The surface our antibody covers is a long helix dotted with acidic side chains, a neighbouring strand and short helix, and two loops. It belongs to a bacterial bacilliredoxin of the BrxA/BrxB family. The structures and binding effects we will discuss are all computed, not measured.

Here is the target: MKNMIENGSSVIMVNSVCGCAAANARPGVISSLNNEKTPNNLFTVFAGVDREATDSARELMFPFPPSSPCIALFKDGELVHMLERHHIEGRDASLISENLKQAYDEFC

And here is the starting Fv: VH: QVQLVQSGAEVKKPGASVKVSCKASGYRFRRRAIHWVRQAPGQGLEWMGYIRPKDGDTKYNEKFRGKATMTSDTSASTAYMELSSLRSDDTAVYYCARIDLQIFAFIYWGQGTTVTVSS VL: DIVMTQSPSTLSASVGDRVTITCKASQDNSFLLAWYQQKPGKAPKLLISDGSVLQSGVPSRFSGSGSGTEFTLTISSLQPDDFATYFCQQNDDYPSTFGQGTKLEIK

Computed backbone of the complex, before any changes:
């Protein structure tokens, strides 16, 4: 995973079984791709199912503690934007999408 | 330092229009939405909507749809909010504001523009 | 629209007092609130985001808490600079909505 995000812009989404991953995070990320600037890569991992991939993704998100769901934007291997569970839970997917689009406009 | 500097106070008659400006500095203007917030005298704050300077995309609180028109001029790093068909209950202070992406809350505010509508 | 209802509307207190301002949401959407301070003739100032995250430069006597539909802003020991109007805000659903405000006055 580290090599795959080393160049360009990448979004990593850590999924979970929680309703907010399905209702908020995934629709927010998908909708955010309807933007002039978008990340070069999108990666998804599923916490609690894909342990090795999830652990690898979380290492890249240091110093943030583990969060699921979460959405992380990288530019040239560096974490530049992070949405944790508390940003996602309860928040309409359109607000998450608009936040991500603005992050893409800045970093992508 | 991020700054939002608004145009000066306006006094208008009912039926007129007013265009409030918000000049941004200290960041790349096209990269962040500018929000507008109304505060009627002695009352609370009302979110009116936002504009994305990059593409002109807007979102309005339905309460202000048809009353407010939000535009921007990227070359001047300035957002505008125009109120049409002014009534006395449009008398308020109008703020522009911007979020920080990590916070989902308004950390940067203009100084406010007082619009007074009187006959 | 999500209605945010603050109580009390006005609160009289003395320097050194502990005060609590409550904000109730019309729905439980598992969201967290922002809190703002506003002094006469000035723009609002963000104090707390995400329910409890203190903003840079805000004194530690301010704290936020709550979940579900009930949220509080607490000032542990009032200072003269704290007499102002306070607003809560949800920015989880469009339209974003604010509480009607609580005016904190010197007794």
């Amino acid at each position: 995973m580290k090599n795959m995000i080393e160049n360009g812009s990448s979004v990593i989404m850590v999924n979970s079984v929680c309703g907010c991953a399905a209702a908020n995070a995934r629709p927010g990320v998908i909708s955010s791709l309807n933007n002039e600037k978008t990340p070069n890569n999108l990666f998804t991992v599923f916490a609690g199912v894909d342990r090795e991939a999830t652990d690898s993704a979380r290492e890249l998100m240091f110093p943030f503690p583990p969060s699921s769901p979460c959405i992380a934007l990288f530019k040239d291997g560096e974490l530049v934007h992070m949405l944790e569970r508390h940003h996602i839970e309860g928040r309409d997917a359109s607000l998450i999408s608009e936040n991500l689009k603005q992050a893409y406009d800045e970093f992508c | 330092q991020v700054q939002l500097v608004q145009s000066g106070a306006e006094v208008k008659k009912p039926g007129a229009s007013v265009k409030v400006s918000c000049k941004a500095s200290g960041y790349r203007f096209r990269r962040r939405a500018i929000h507008w917030v109304r505060q009627a005298p002695g009352q609370g704050l009302e979110w009116m909507g936002y504009i994305r300077p990059k593409d002109g995309d807007t979102k309005y609180n339905e309460k202000f749809r048809g009353k407010a028109t939000m535009t921007s001029d990227t070359s001047a790093s300035t957002a505008y909010m125009e109120l049409s068909s002014l009534r006395s209950d449009d008398t308020a202070v109008y703020y522009c504001a911007r979020i920080d992406l990590q916070i989902f809350a308004f950390i940067y505010w203009g100084q406010g523009t007082t619009v007074t509508v009187s006959s | 629209d999500i209605v945010m209802t603050q109580s009390p509307s006005t609160l009289s207190a003395s320097v050194g007092d502990r005060v609590t301002i409550t904000c109730k949401a019309s729905q439980d959407n598992s969201f967290l609130l922002a809190w703002y301070q506003q002094k006469p003739g000035k723009a609002p100032k963000l104090l707390i985001s995400d329910g409890s995250v203190l903003q840079s430069g805000v004194p530690s006597r301010f704290s936020g808490s709550g979940s579900g539909t009930e949220f509080t802003l607490t000032i542990s020991s009032l200072q003269p600079d704290d007499f102002a109007t306070y607003f809560c805000q949800q920015n989880d659903d469009y339209p974003s909505t604010f509480g009607q405000g609580t005016k904190l006055e010197i007794k």

Numbering runs sequentially along each chain. Antibody residues are always marked heavy or light, and unmarked residues are the target's. We compare each mutant with the reference, the best design so far.

We begin with heavy R31H, light D50Y and light Y94H, which the model finds far less likely to bind. The original residues rest against E106, H86, and S94 and L95, respectively. The mutant cannot be placed reliably, so contacts offer no explanation.

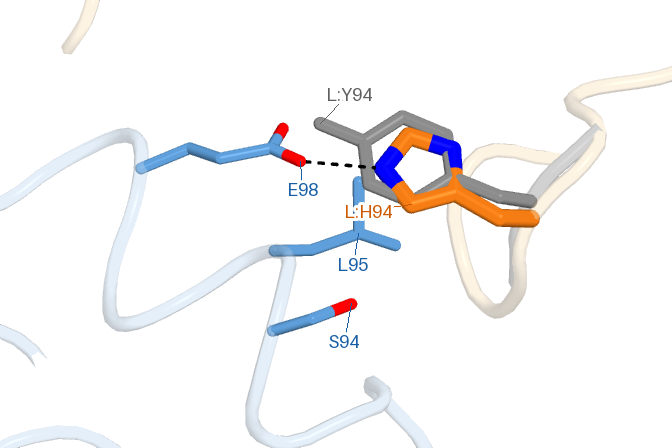
Light Y94H near S94, L95 and E98, with the old side chain gray, the new orange and the target's residues blue. These views use one predicted model apiece and draw its polar contacts as dashes; the text goes by what most predictions agree on, which may be fewer bonds.

Heavy A33G, heavy L101H and light D93G also make predicted binding far less likely. Heavy L101, in CDR-H3, lies against H81, N99, Q102 and A103. Histidine may fit poorly there, but again we have no trustworthy structure.

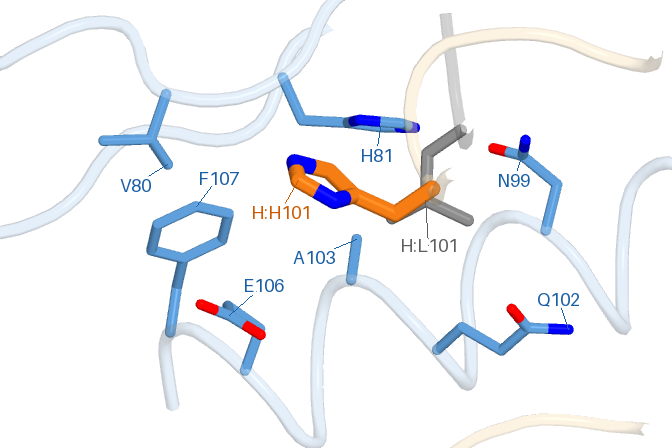
Heavy L101H near H81, N99, Q102 and A103.

With heavy R52Y, light F31Y and light D50I, the modelled chance of binding falls steeply. Heavy R52 gives up salt bridges to E98 and D105, while the replaced light residues sit by E89, G90 and H86. The new arrangement is too uncertain to interpret.

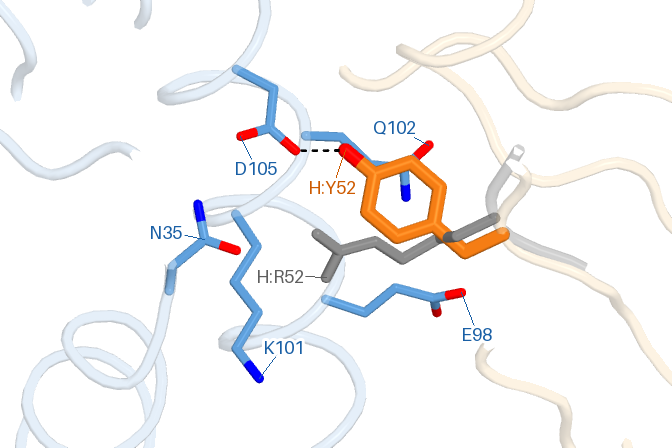
Heavy R52Y near N35, E98 and D105.

Next come heavy A33N and light D92S, far more likely to bind by the model. Heavy N33, in CDR-H1, keeps its backbone hydrogen bond to Q102, nestles against that residue and adds a hydrogen bond to E98. Light S92, in CDR-L3, loses a salt bridge to R91 but preserves the backbone pairing with target D92. We cannot divide the credit, and both substitutions enter the reference.

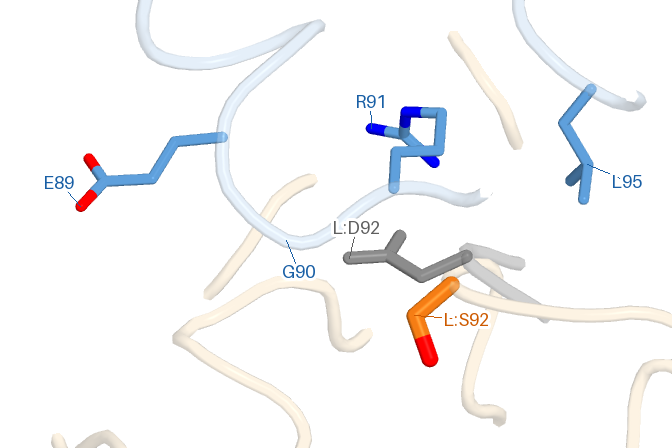
Light D92S near G90 and R91.

Heavy R52K with light S92Y leaves the prediction about level. Lysine keeps the bridge to E98 but loses N35 and D105. Tyrosine reaches G90 and hydrogen-bonds to R91 and the H86 backbone, perhaps compensating. The reference stays.

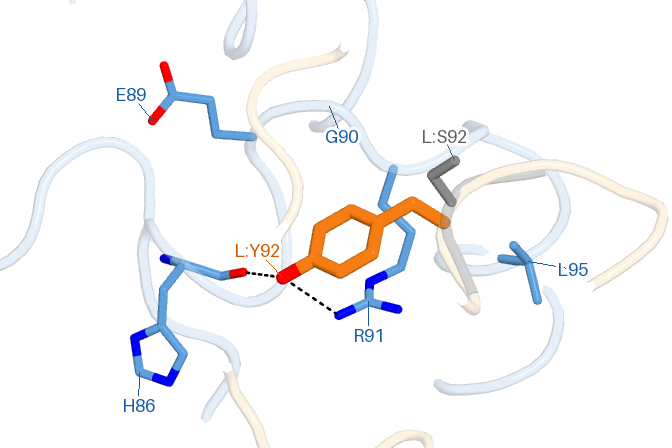
Light S92Y near H86, G90 and R91.

Combine heavy N33K, heavy R52N and light L32D, and the model considers binding less likely. The lysine forms a salt bridge with E98, and the aspartate one with R91. But heavy position 33 lets go of Q102, and heavy N52 holds nothing steadily, losses that may outweigh the new charge pairs.

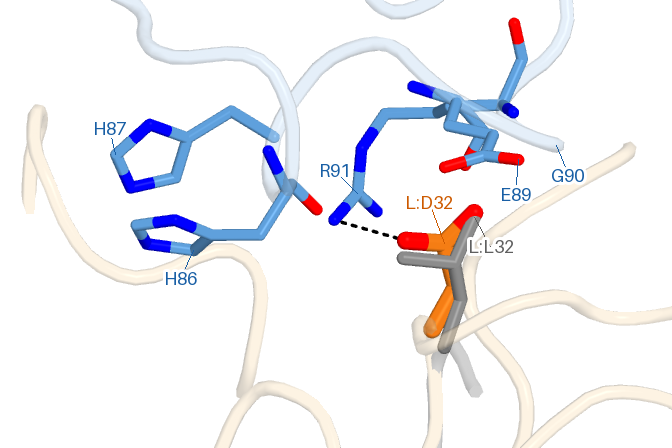
Light L32D near G90 and R91.

The mutant carrying heavy Y50N, heavy R52Y and light N91L is predicted to be about as likely to bind as the reference. The tyrosine trades salt bridges for contact with Q102 and a hydrogen bond to D105. Possibly offsetting this, heavy N50 hydrogen-bonds to E98, heavy K59 pairs with its charge, and light L91 meets L95. Nothing carries forward.

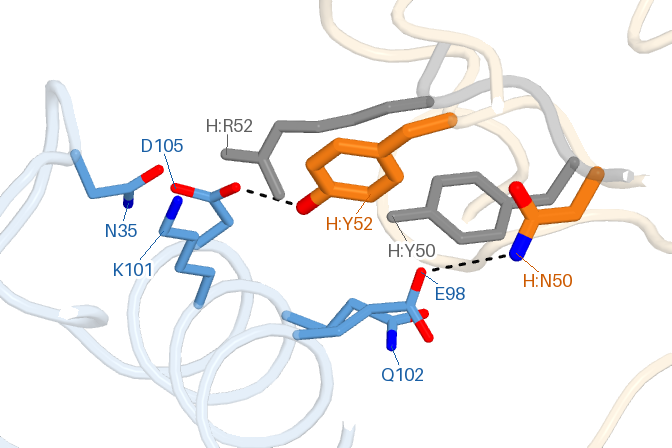
Heavy R52Y and heavy Y50N near E98, Q102 and D105.

Heavy N33L and light Y94F lower the computed likelihood of binding. Phenylalanine still covers S94 and L95. Leucine touches E98 and Q102 but cannot hydrogen-bond to the E98 carboxylate, which suggests a polar side chain suits this spot better.

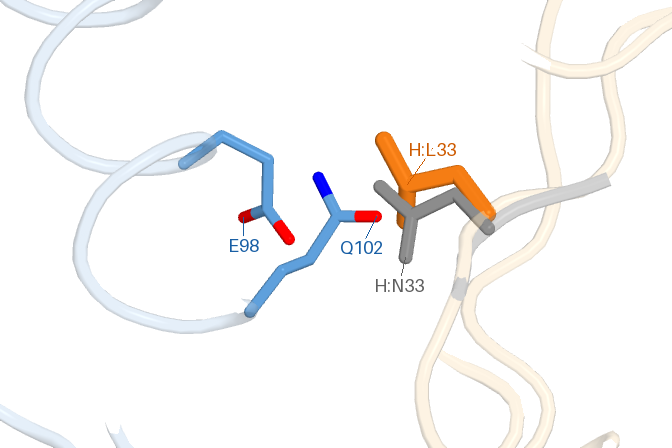
Heavy N33L near E98 and Q102.

Now take heavy R52Y with heavy F104Y: less likely to bind, says the model. Arginine's salt bridges go, as does the bond from heavy N33 to E98. Heavy Y104 gains hydrogen bonds to N99 and the L95 backbone but leaves L83, so the added polar contacts apparently do not cover the losses.

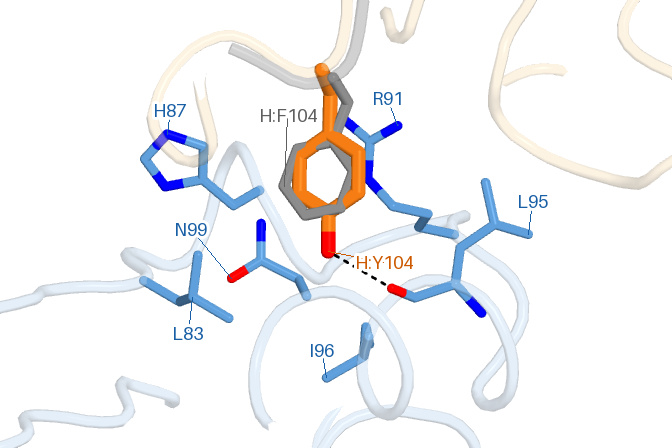
Heavy F104Y near L83, L95 and N99.

For heavy R32Y, heavy R52S and light N91G, predicted binding is far less likely. Glycine retains the backbone bond to R91. The two arginines, however, take with them bridges to E98, D105 and E106, leaving tyrosine against Q102 and serine without a lasting partner. This acidic helix probably misses their positive charge.

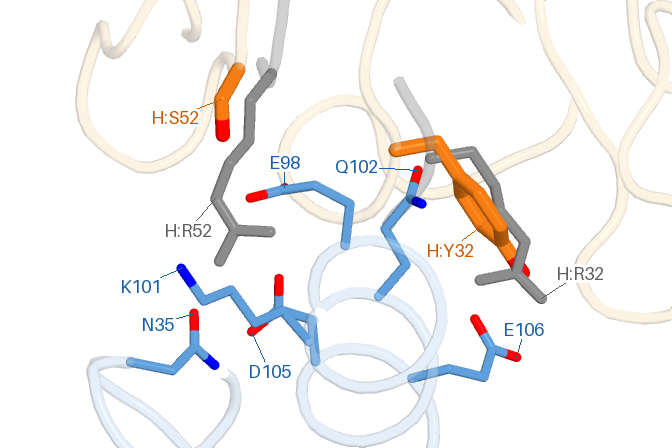
Heavy R52S and heavy R32Y near E98, D105 and E106.

Heavy R52W plus light Y94W sharply reduces the modelled odds of binding. Light W94 hydrogen-bonds to S94 and still touches L95. Heavy W52 lies across K101, Q102 and D105 without pairing any charges, and nearby bridges to E36 and E106 vanish. Bulk seems a poor replacement for them.

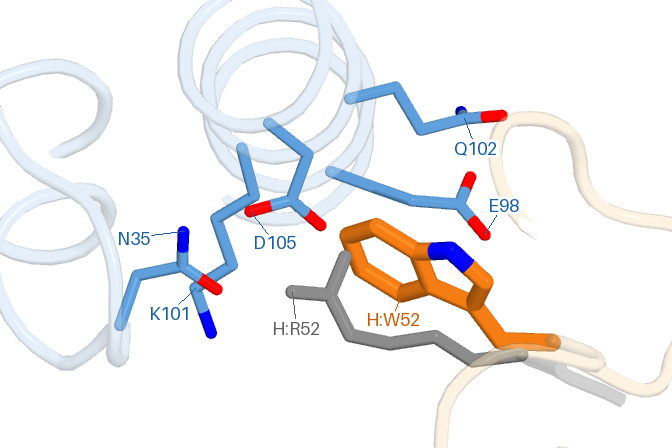
Heavy R52W near K101, Q102 and D105.

Light N91Y and light D93K make little difference to the prediction and are not kept. The bond to R91 uses the antibody's backbone, so it survives. Lysine removes a like-charge approach to target D92 while still touching it, with no evident net benefit.

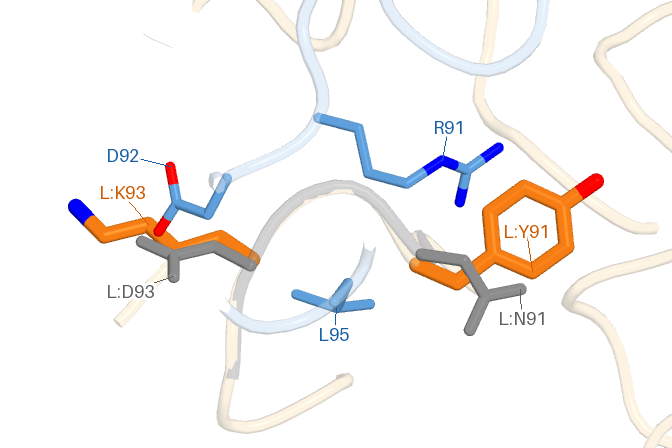
Light D93K and light N91Y near target R91, D92 and L95.

Heavy N33A with light D93G is less likely to bind, by the model. Alanine keeps the backbone bond to Q102 but loses E98, and glycine only grazes target D92 and L95. This fits a useful role for the asparagine, though the glycine may share the blame.

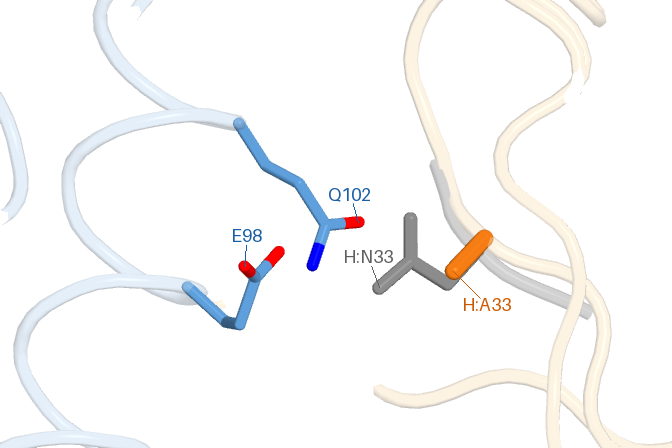
Heavy N33A near E98 and Q102.

With heavy R31H, heavy K54R and light L32N, the model judges binding more likely. Histidine stays against E106 without the salt bridge. Arginine keeps the bridge to E36 but merely touches D105 and approaches the positive K37, while heavy R52 loses its bridge to E98. In CDR-L1, asparagine replaces simple packing with hydrogen bonds to R91 and the backbones of E89 and G90. That is a plausible source of the gain, though it is not isolated. All three join the reference.

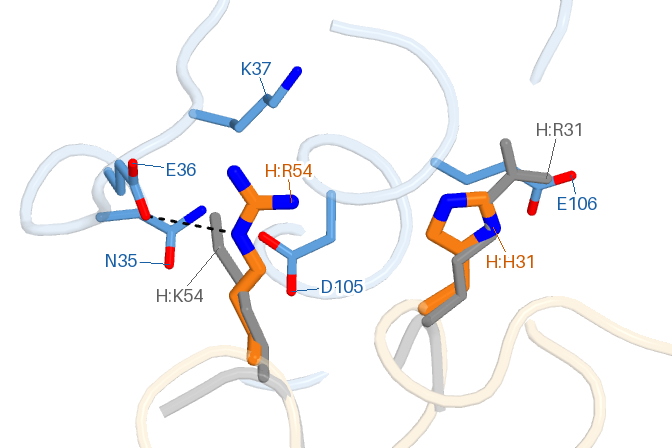
Heavy K54R and heavy R31H near E36, K37, D105 and E106.

Heavy R32H, heavy L101N and heavy F104S leave the antibody far less likely to bind in the model. Histidine loses the bridge to E106. The two CDR-H3 substitutions add hydrogen bonds to N99 and R91 but abandon packing against L83, H87, Q102 and A103. This patch appears to prefer hydrophobic cover.

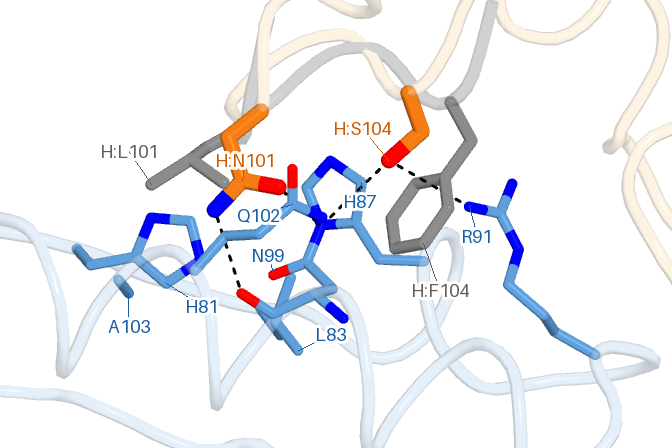
Heavy L101N and heavy F104S near H81, L83, N99 and A103.

Introduce heavy L101H, light D50S and light S92W, and the predicted chance of binding drops a long way. Histidine retains only the backbone bond to N99, and serine exchanges a salt bridge with R91 for a hydrogen bond to H86. Tryptophan's new contact with G90 and R91 seems insufficient to make up for these changes.

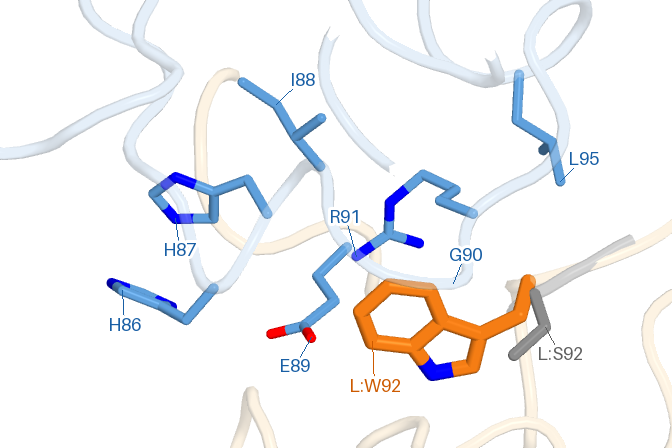
Light S92W near G90 and R91.

Heavy F104W with light Y94L comes out about equally likely to bind, by the model. Tryptophan keeps phenylalanine's contacts and extends to L95 and I96, while leucine holds L95 but loses S94. Both sites seem to tolerate another hydrophobic shape, and the reference stands.

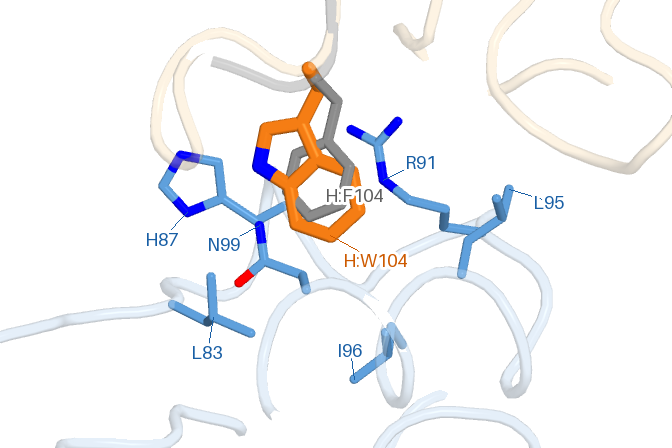
Heavy F104W near L83, H87, L95 and I96.

The best design overall therefore carries heavy R31H, heavy A33N, heavy K54R, light L32N and light D92S. It has a confidently modelled interface and is predicted to be far more likely to bind than the start.

Here is its sequence: VH: QVQLVQSGAEVKKPGASVKVSCKASGYRFRHRNIHWVRQAPGQGLEWMGYIRPRDGDTKYNEKFRGKATMTSDTSASTAYMELSSLRSDDTAVYYCARIDLQIFAFIYWGQGTTVTVSS VL: DIVMTQSPSTLSASVGDRVTITCKASQDNSFNLAWYQQKPGKAPKLLISDGSVLQSGVPSRFSGSGSGTEFTLTISSLQPDDFATYFCQQNSDYPSTFGQGTKLEIK

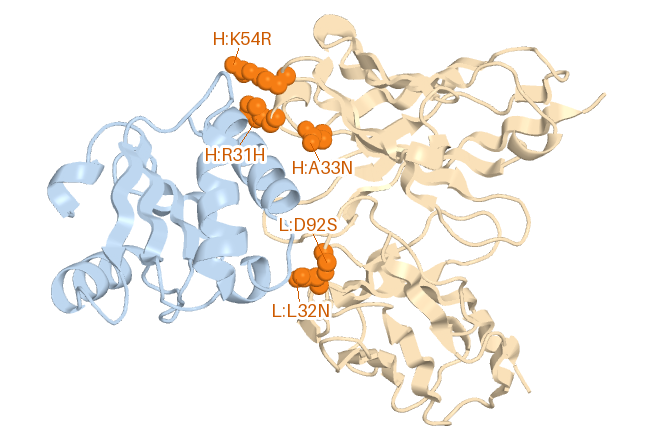
The final complex, with the target pale blue, the binder pale orange and the substituted side chains as orange spheres.

So what does this target want? Since every mutant combines substitutions, the lessons for single positions are inferences. The predictions favor a hydrophobic centre, with leucine at heavy 101 against H81 and A103, and phenylalanine or perhaps tryptophan at heavy 104 against L83 and H87. Around it they favor positive side chains at heavy 32, 52 and 54, facing E106, D105 and E36.

They also favor compact polar residues: asparagine at heavy 33 for E98 and Q102, and asparagine at light 32 for the loop from E89 to R91, with light D50 pairing with R91. Light 91 and 92 hold that loop through their backbones and appear more permissive.

What they discourage is making the centre polar, or stripping positive charge from opposite the acidic helix without giving its carboxylates other partners. An extra hydrogen bond or salt bridge has to be weighed against whatever the old side chain was doing.